# Mutating a nanobody against a HutD-family protein

Our target was a HutD-family protein from Alphaproteobacteria, or possibly one domain of it: MSGLLLRAADRAWTAWKNGGGETATVALFPEGAGLSDFDWRVSIARVDGDGPFSAFPGIDRTLTVLSGGSMALNGHVLTPDSAPFAFDGGEAVQAVVSGGPVHDLNVMTRRGRFTHSVARVRGPVALGGVPAVRLLLALDSGYRGLGVWDALLVGPEEVATVTGDGAGLLVVISGV

Our starting binder was this nanobody, numbered sequentially rather than by an antibody scheme: EVQLVESGGGLVQAGGSLRLSCVASGITGGLYAAAWYRQPPGNERDWVATILTDEPEYADSVKGRFTVSRDNAKNTLYLQMNSLEPEDTATYYCWDQQRQIWGQGTLVTVSS

Predicted complex (target, then binder):
């Protein structure tokens, strides 16, 4: 099988110092990078309540609510049905959580080195065949071989096809 | 610059049929991973059908009534819609999955 299968059950969750949530890295580049020197990063966070987000100067960020209640980012309301929301990662953001904790997917790319797009998809997905990193995050169990929040990461020189009537988030990360 | 242009929408009576087309320009390599979505008035965009190479998949609400196909020679994606119901009223969008590019949409109105 082409690509790297990233199981939800294998993720390491790190609690935030303020106690307001936790984050797990899904994938990042380059391998071994930290929060100050990644070129791109895909992560899932659980946000338990209101509070500020960490700022990431020079980073373009897209946030998509995966489950739970709603979250307003500087008054812009997001739910699990909302489109992926792009913003400047260096921007000061206050989050307000309603209707219980929220899980969200974050895609971050370093401006000037990488760009990204995030789209909600249904049905079969072709990954690869273009000079870009592709990642499919499963949102349900409809994709063959993927459970909820499992991901398949496909590098720019690889190809894979994911079959089934699934719902997912398709992430494309391209070099500049 | 890749552009997708949908056509074939219009007003049709319930039980009728329409065939939508999506013509791609400015691409090389064709529309091998492509989909139809629709947006009912005042609602979110809903998935209708995806075709991957020659393998289609459909939303439950349209199975048996809609057929997605493509003509590689014309870089065109089709949606044949039969047995149309008022609930099918929406703007229909073509989506290039590989390039994540949307068309501008074509309006389908199904009257009872």
């Amino acid at each position: 099988m082409s690509g790297l299968l990233l199981r939800a059950a294998d993720r390491a969750w790190t609690a935030w110092k303020n106690g307001g949530g936790e984050t797990a890295t899904v994938a990042l580049f380059p391998e071994g990078a930290g929060l100050s020197d990644f070129d791109w990063r895909v992560s899932i966070a659980r946000v338990d309540g209101d509070g500020p987000f960490s700022a990431f100067p020079g980073i373009d960020r897209t946030l998509t609510v995966l489950s739970g209640g709603s979250m307003a980012l500087n008054g812009h309301v997001l739910t699990p049905d909302s489109a992926p929301f792009a913003f400047d990662g260096g921007e000061a953001v206050q989050a307000v959580v309603s209707g219980g904790p929220v899980h969200d997917l974050n895609v971050m790319t370093r401006r000037g080195r990488f760009t990204h797009s995030v789209a909600r998809v249904r049905g079969p997905v072709a990954l690869g065949g273009v000079p870009a990193v592709r990642l499919l995050l499963a949102l349900d169990s409809g994709y063959r071989g993927l459970g909820v929040w499992d991901a398949l990461l496909v590098g720019p020189e690889e190809v894979a096809t994911v079959t089934g009537d699934g719902a997912g988030l398709l992430v494309v990360i391209s070099g500049v | 610059e890749v552009q997708l242009v949908e056509s074939g929408g219009g007003l049709v009576q319930a039980g009728g049929s329409l065939r939508l087309s999506c013509v791609a320009s400015g691409i090389t390599g064709g529309l091998y991973a492509a989909a139809w979505y629709r947006q009912p008035p005042g609602n979110e965009r809903d998935w209708v059908a995806t075709i991957l190479t020659d393998e289609p998949e459909y939303a439950d609400s349209v199975k048996g009534r809609f057929t997605v196909s493509r003509d590689n020679a014309k870089n065109t994606l089709y949606l044949q819609m039969n047995s149309l119901e008022p609930e099918d009223t929406a703007t229909y969008y073509c989506w290039d999955q590989q390039r994540q590019i949307w068309g501008q949409g074509t309006l389908v109105t199904v009257s009872s």

The site centred on target residues S117 to V130, a strand interrupted by a loop at G123 and P124, with R134, D165, L170 and V172 nearby. The nanobody met it with its CDR loops and part of its framework. Every structure and every change in binding here was predicted by computer, and none was measured.

## 1. T to R at position 50

We begin in the binder's CDR2, where T50 hydrogen-bonded to the target's R122 backbone and rested against P124.

Computed binding fell sharply, and the complex had no reliable predicted arrangement. Arginine was probably too long for a spot so close to the target's main chain.

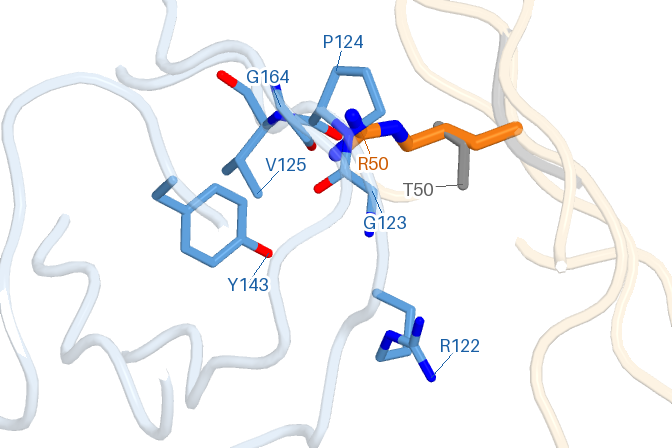
T to R at position 50, overlaid on the earlier pose near R122, G123 and P124, with the old side chain gray, the new one orange and target residues blue. Here and below, any dashes link polar atoms that lie close in one sampled model; a bond that most other predictions lack is treated as absent in the text.

## 2. Q to L at position 97

In CDR3, Q97 lay against the target's V125 and hydrogen-bonded to the backbone at P124 and A126.

With leucine, computed binding went far down, and the binder could not be placed with confidence. A hydrocarbon side chain cannot replace those hydrogen bonds, which may have anchored the loop.

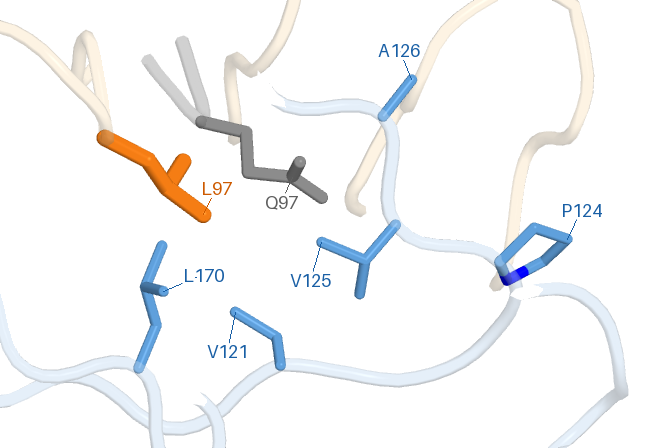
Q to L at position 97, beside the target's P124, V125 and A126.

## 3. E to V at position 57

E57, in CDR2, touched the target's P124 and held its negative charge close to that of D165.

Computed binding went up, making this variant the running best. V57 touched both P124 and D165, and the binder's D60 no longer sat near D165 either. Relief of charge repulsion was the likely benefit.

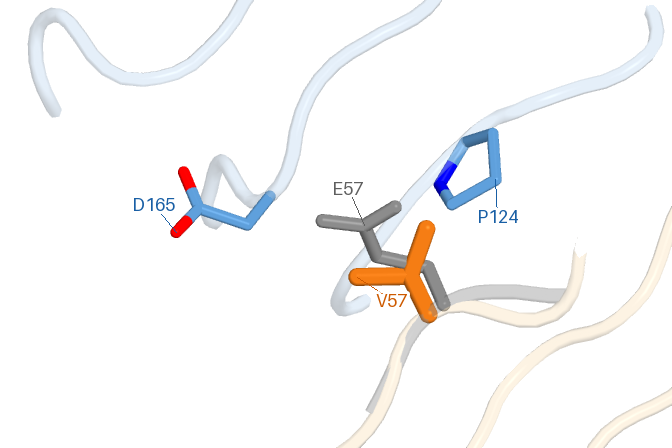
E to V at position 57, with the target's P124 and D165.

## 4. L to R at position 52

L52, also in CDR2, lay along the target's P124, V125 and A126.

The result was a steep drop in computed binding, with no trustworthy pose. A long, charged side chain presumably fitted poorly against this small nonpolar patch.

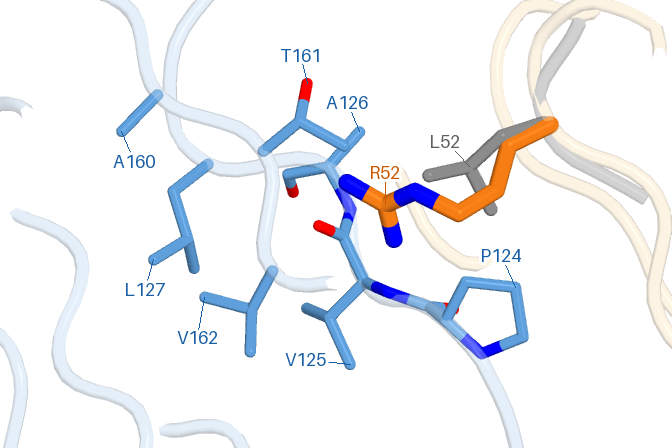
L to R at position 52, overlaid on the earlier pose near the target's P124, V125 and A126.

## 5. Q to F at position 100

Back in CDR3, Q100 touched the target's A119 and hydrogen-bonded to S117 and the L170 backbone.

Computed binding held about level, so glutamine stayed. The phenylalanine ring spread across S117, V118, A119, L170 and V172, perhaps making up in surface contact what it gave away in hydrogen bonds.

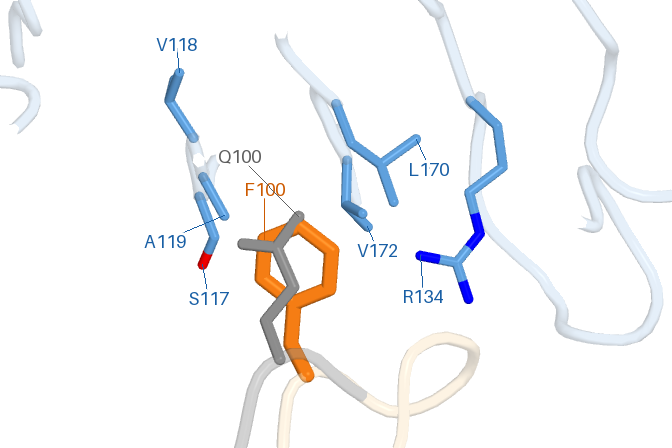
Q to F at position 100, among the target's S117, V118, A119, L170 and V172.

## 6. L to T at position 52

The running best still had L52 against the target's P124, V125 and A126.

Threonine raised computed binding and was carried forward alongside V57. It touched the same residues, while the binder's Q100 settled against S117. Those contacts hardly explain the gain, though a shorter side chain may have let the surfaces sit closer.

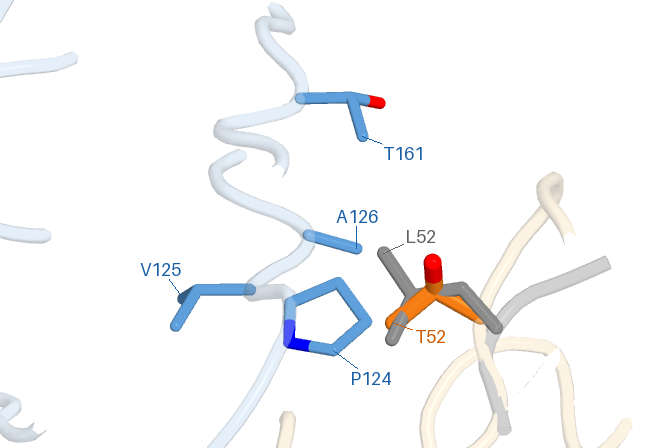
L to T at position 52, next to the target's P124, V125 and A126.

## 7. Q to I at position 100

By now Q100 contacted the target's S117, A119 and V172, and still hydrogen-bonded to S117 and the L170 backbone.

There was no real change in computed binding, and the running best stood. Isoleucine kept the surface contacts without the hydrogen bonds. Elsewhere, the binder's T50 reached G123 and its Q97 backbone bonded to R134, which may have compensated.

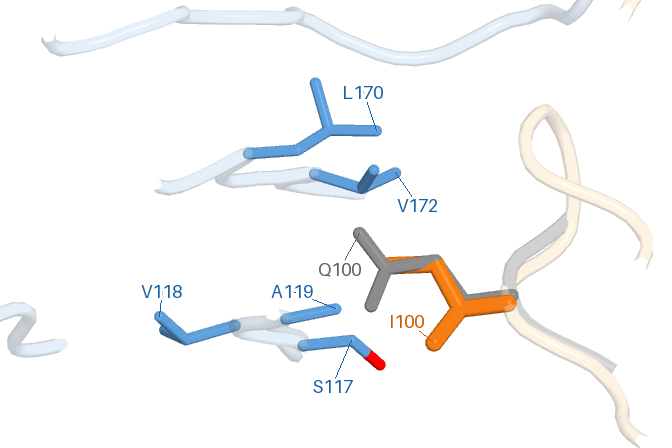
Q to I at position 100, with the target's S117, A119, L170 and V172.

## 8. T to N at position 50

Here the mutation replaced the threonine that bonded to the target's R122 backbone and leaned on P124.

Down went computed binding, by a wide margin, leaving the pose uncertain. Asparagine can also donate a hydrogen bond, so the position seemed to need threonine's particular shape and reach as well as polarity.

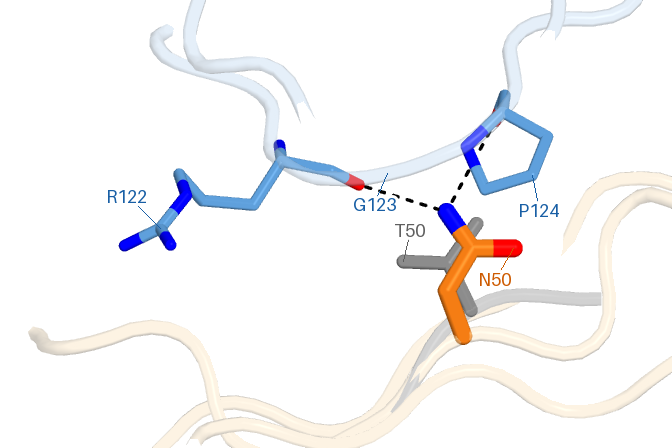
T to N at position 50, near the target's R122, G123 and P124.

## 9. T to Y at position 52

T52 sat against the target's strand at P124, V125 and A126.

Tyrosine sent computed binding far down, and no dependable pose emerged. Taken with arginine, leucine and threonine, this suggested that space here was limited.

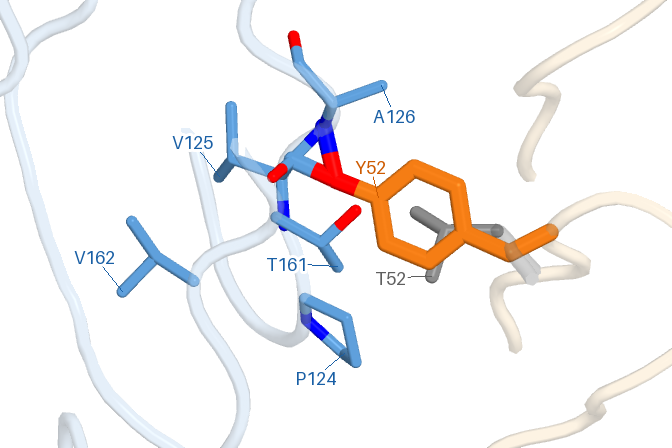
T to Y at position 52, beside the target's P124, V125 and A126.

## 10. A to G at position 33

Over in CDR1, A33 only grazed the target's A126.

Computed binding rose substantially, and G33 joined V57 and T52 in the running best. The glycine formed a backbone-to-backbone hydrogen bond with A126, while the binder's Y32 gained contact with L127 and G128, and T50 with G123. Removing a methyl group probably gave the loop the room or flexibility to approach the strand.

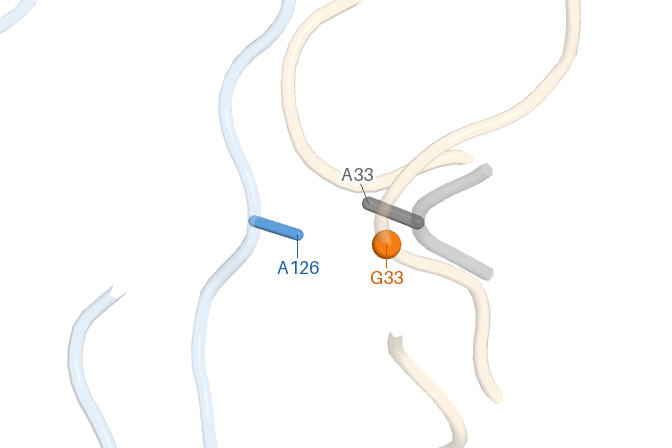
A to G at position 33, with the target's A126.

## 11. Y to L at position 32

Next door, the binder's Y32 covered the target's A126, L127 and G128.

This mutation lowered computed binding. Of those residues, leucine reached only G128. The bond between G33 and A126 disappeared, and the binder's Q98 lost its packing against L127 and G128. New contacts from V57, Q98 and R99 did not make up for it, suggesting that the ring had helped seat CDR1.

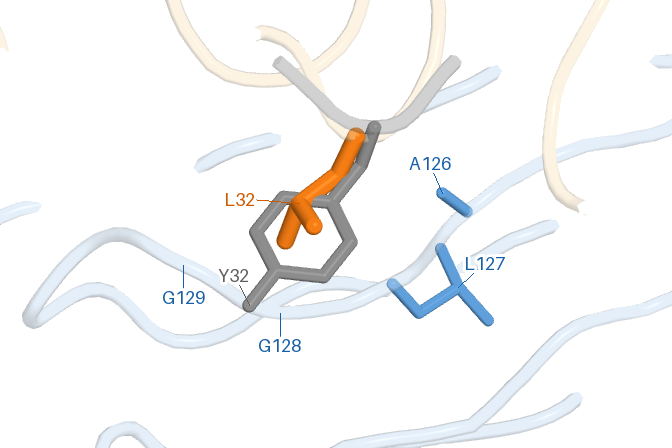
Y to L at position 32, along the target's A126, L127 and G128.

## 12. T to L at position 50

T50 now touched the target's G123 and P124 while keeping its bond to the R122 backbone.

Computed binding went down. L50 lay against P124, V125 and A126, and the binder's Y37 bonded to R122 instead. T52 lost P124 and V125, and G33 lost its backbone bond. Leucine appeared to displace its neighbours, another sign that threonine's compact shape and hydroxyl suited this spot.

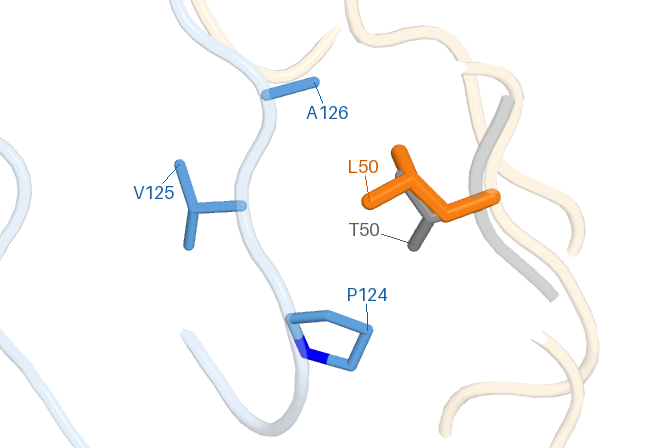
T to L at position 50, with the old binder overlaid on the new pose near the target's P124, V125 and A126.

## 13. Q to S at position 100

Q100 spanned the target's S117, A119 and V172, with hydrogen bonds to S117 and the L170 backbone.

A large fall in computed binding followed. Serine kept only the bond to S117. Since phenylalanine and isoleucine had been tolerated without that bond, the likely problem was that serine left the patch uncovered.

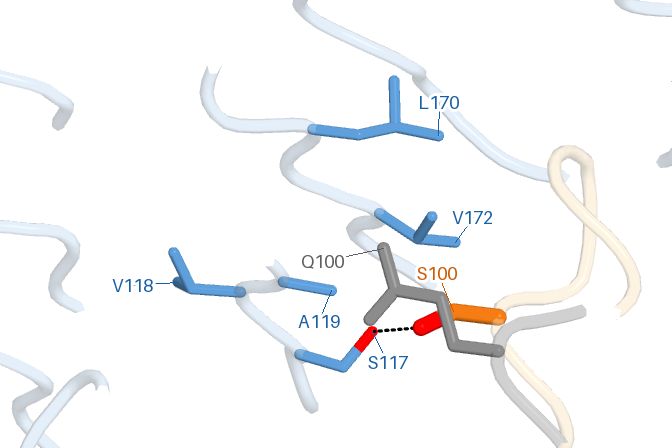
Q to S at position 100, near the target's S117, A119, L170 and V172.

## 14. Q to L at position 98

In CDR3, Q98 touched the target's L127, G128 and V130, and hydrogen-bonded to R134 and the G128 backbone.

Computed binding dropped heavily. Leucine touched all of these and A126 too, but made neither hydrogen bond. The binder's Y32 also lost A126 and L127, and G33 its backbone bond. Glutamine's amide seemed to hold both CDR3 and the neighbouring CDR1 in place.

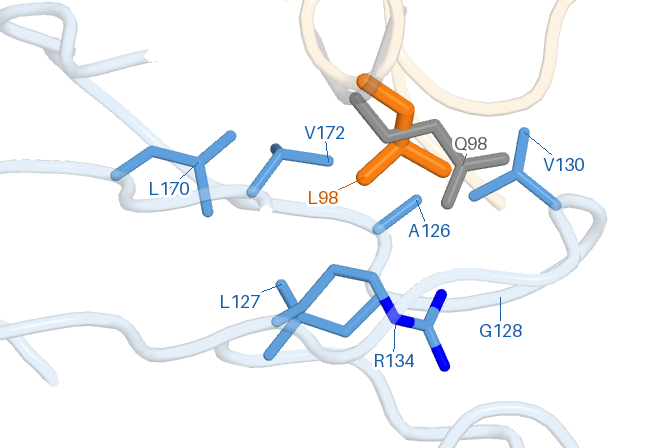
Q to L at position 98, among the target's A126, L127, G128, V130 and R134.

## 15. Q to L at position 100

Again the starting point was Q100, bonded to the target's S117 and L170 and touching A119 and V172.

Leucine brought computed binding down. It contacted only V172, the binder's Y32 and Q98 lost L127, and G33's backbone bond vanished. Isoleucine and phenylalanine, though tried in earlier designs, had both reached S117 and A119, so coverage probably mattered more than hydrophobicity alone.

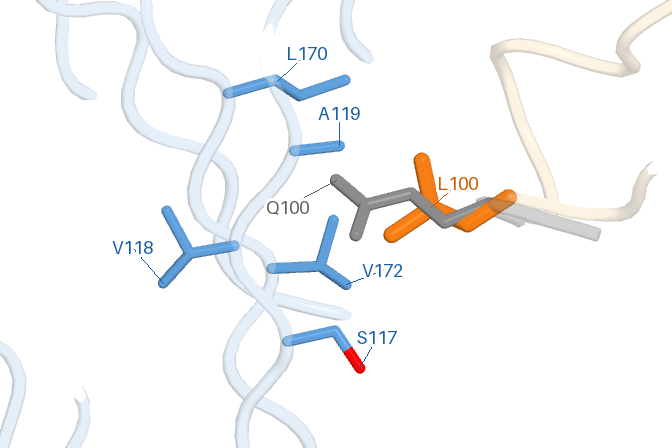
Q to L at position 100, with the target's S117, A119, L170 and V172.

## What this target wants from a binder

The best design carried E to V at position 57, L to T at position 52 and A to G at position 33. Its computed binding was far above the start's, with a confidently predicted interface: EVQLVESGGGLVQAGGSLRLSCVASGITGGLYGAAWYRQPPGNERDWVATITTDEPVYADSVKGRFTVSRDNAKNTLYLQMNSLEPEDTATYYCWDQQRQIWGQGTLVTVSS

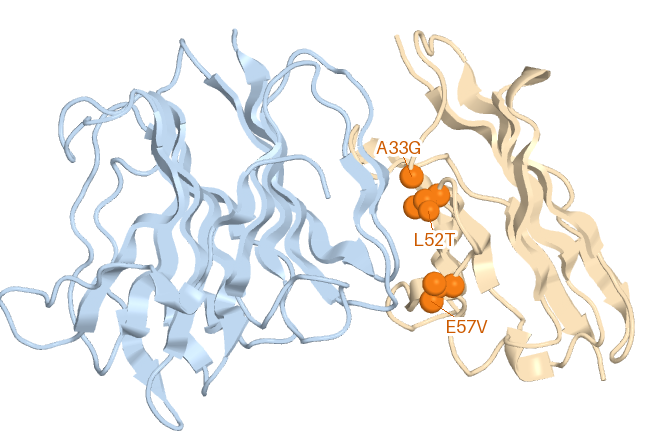
The whole final complex, with the target pale blue, the binder pale orange and the side chains that differ from the start as orange spheres.

The predictions favored a binder that hydrogen-bonded to the target's exposed backbone from R122 to G128. That meant threonine at binder position 50, glutamine at 97 and 98, and glycine at 33, supported by the ring of Y32.

They also favored a compact residue at 52 and an uncharged one at 57, facing the target's D165. Position 100 needed to cover the target's patch around S117, A119 and V172, which glutamine, phenylalanine and isoleucine did about equally well.

The things to avoid, by these predictions, were bulk at 50 and 52, negative charge near D165, serine or leucine at 100, and trading the hydrogen bonds at 50, 97 or 98 for nonpolar contact.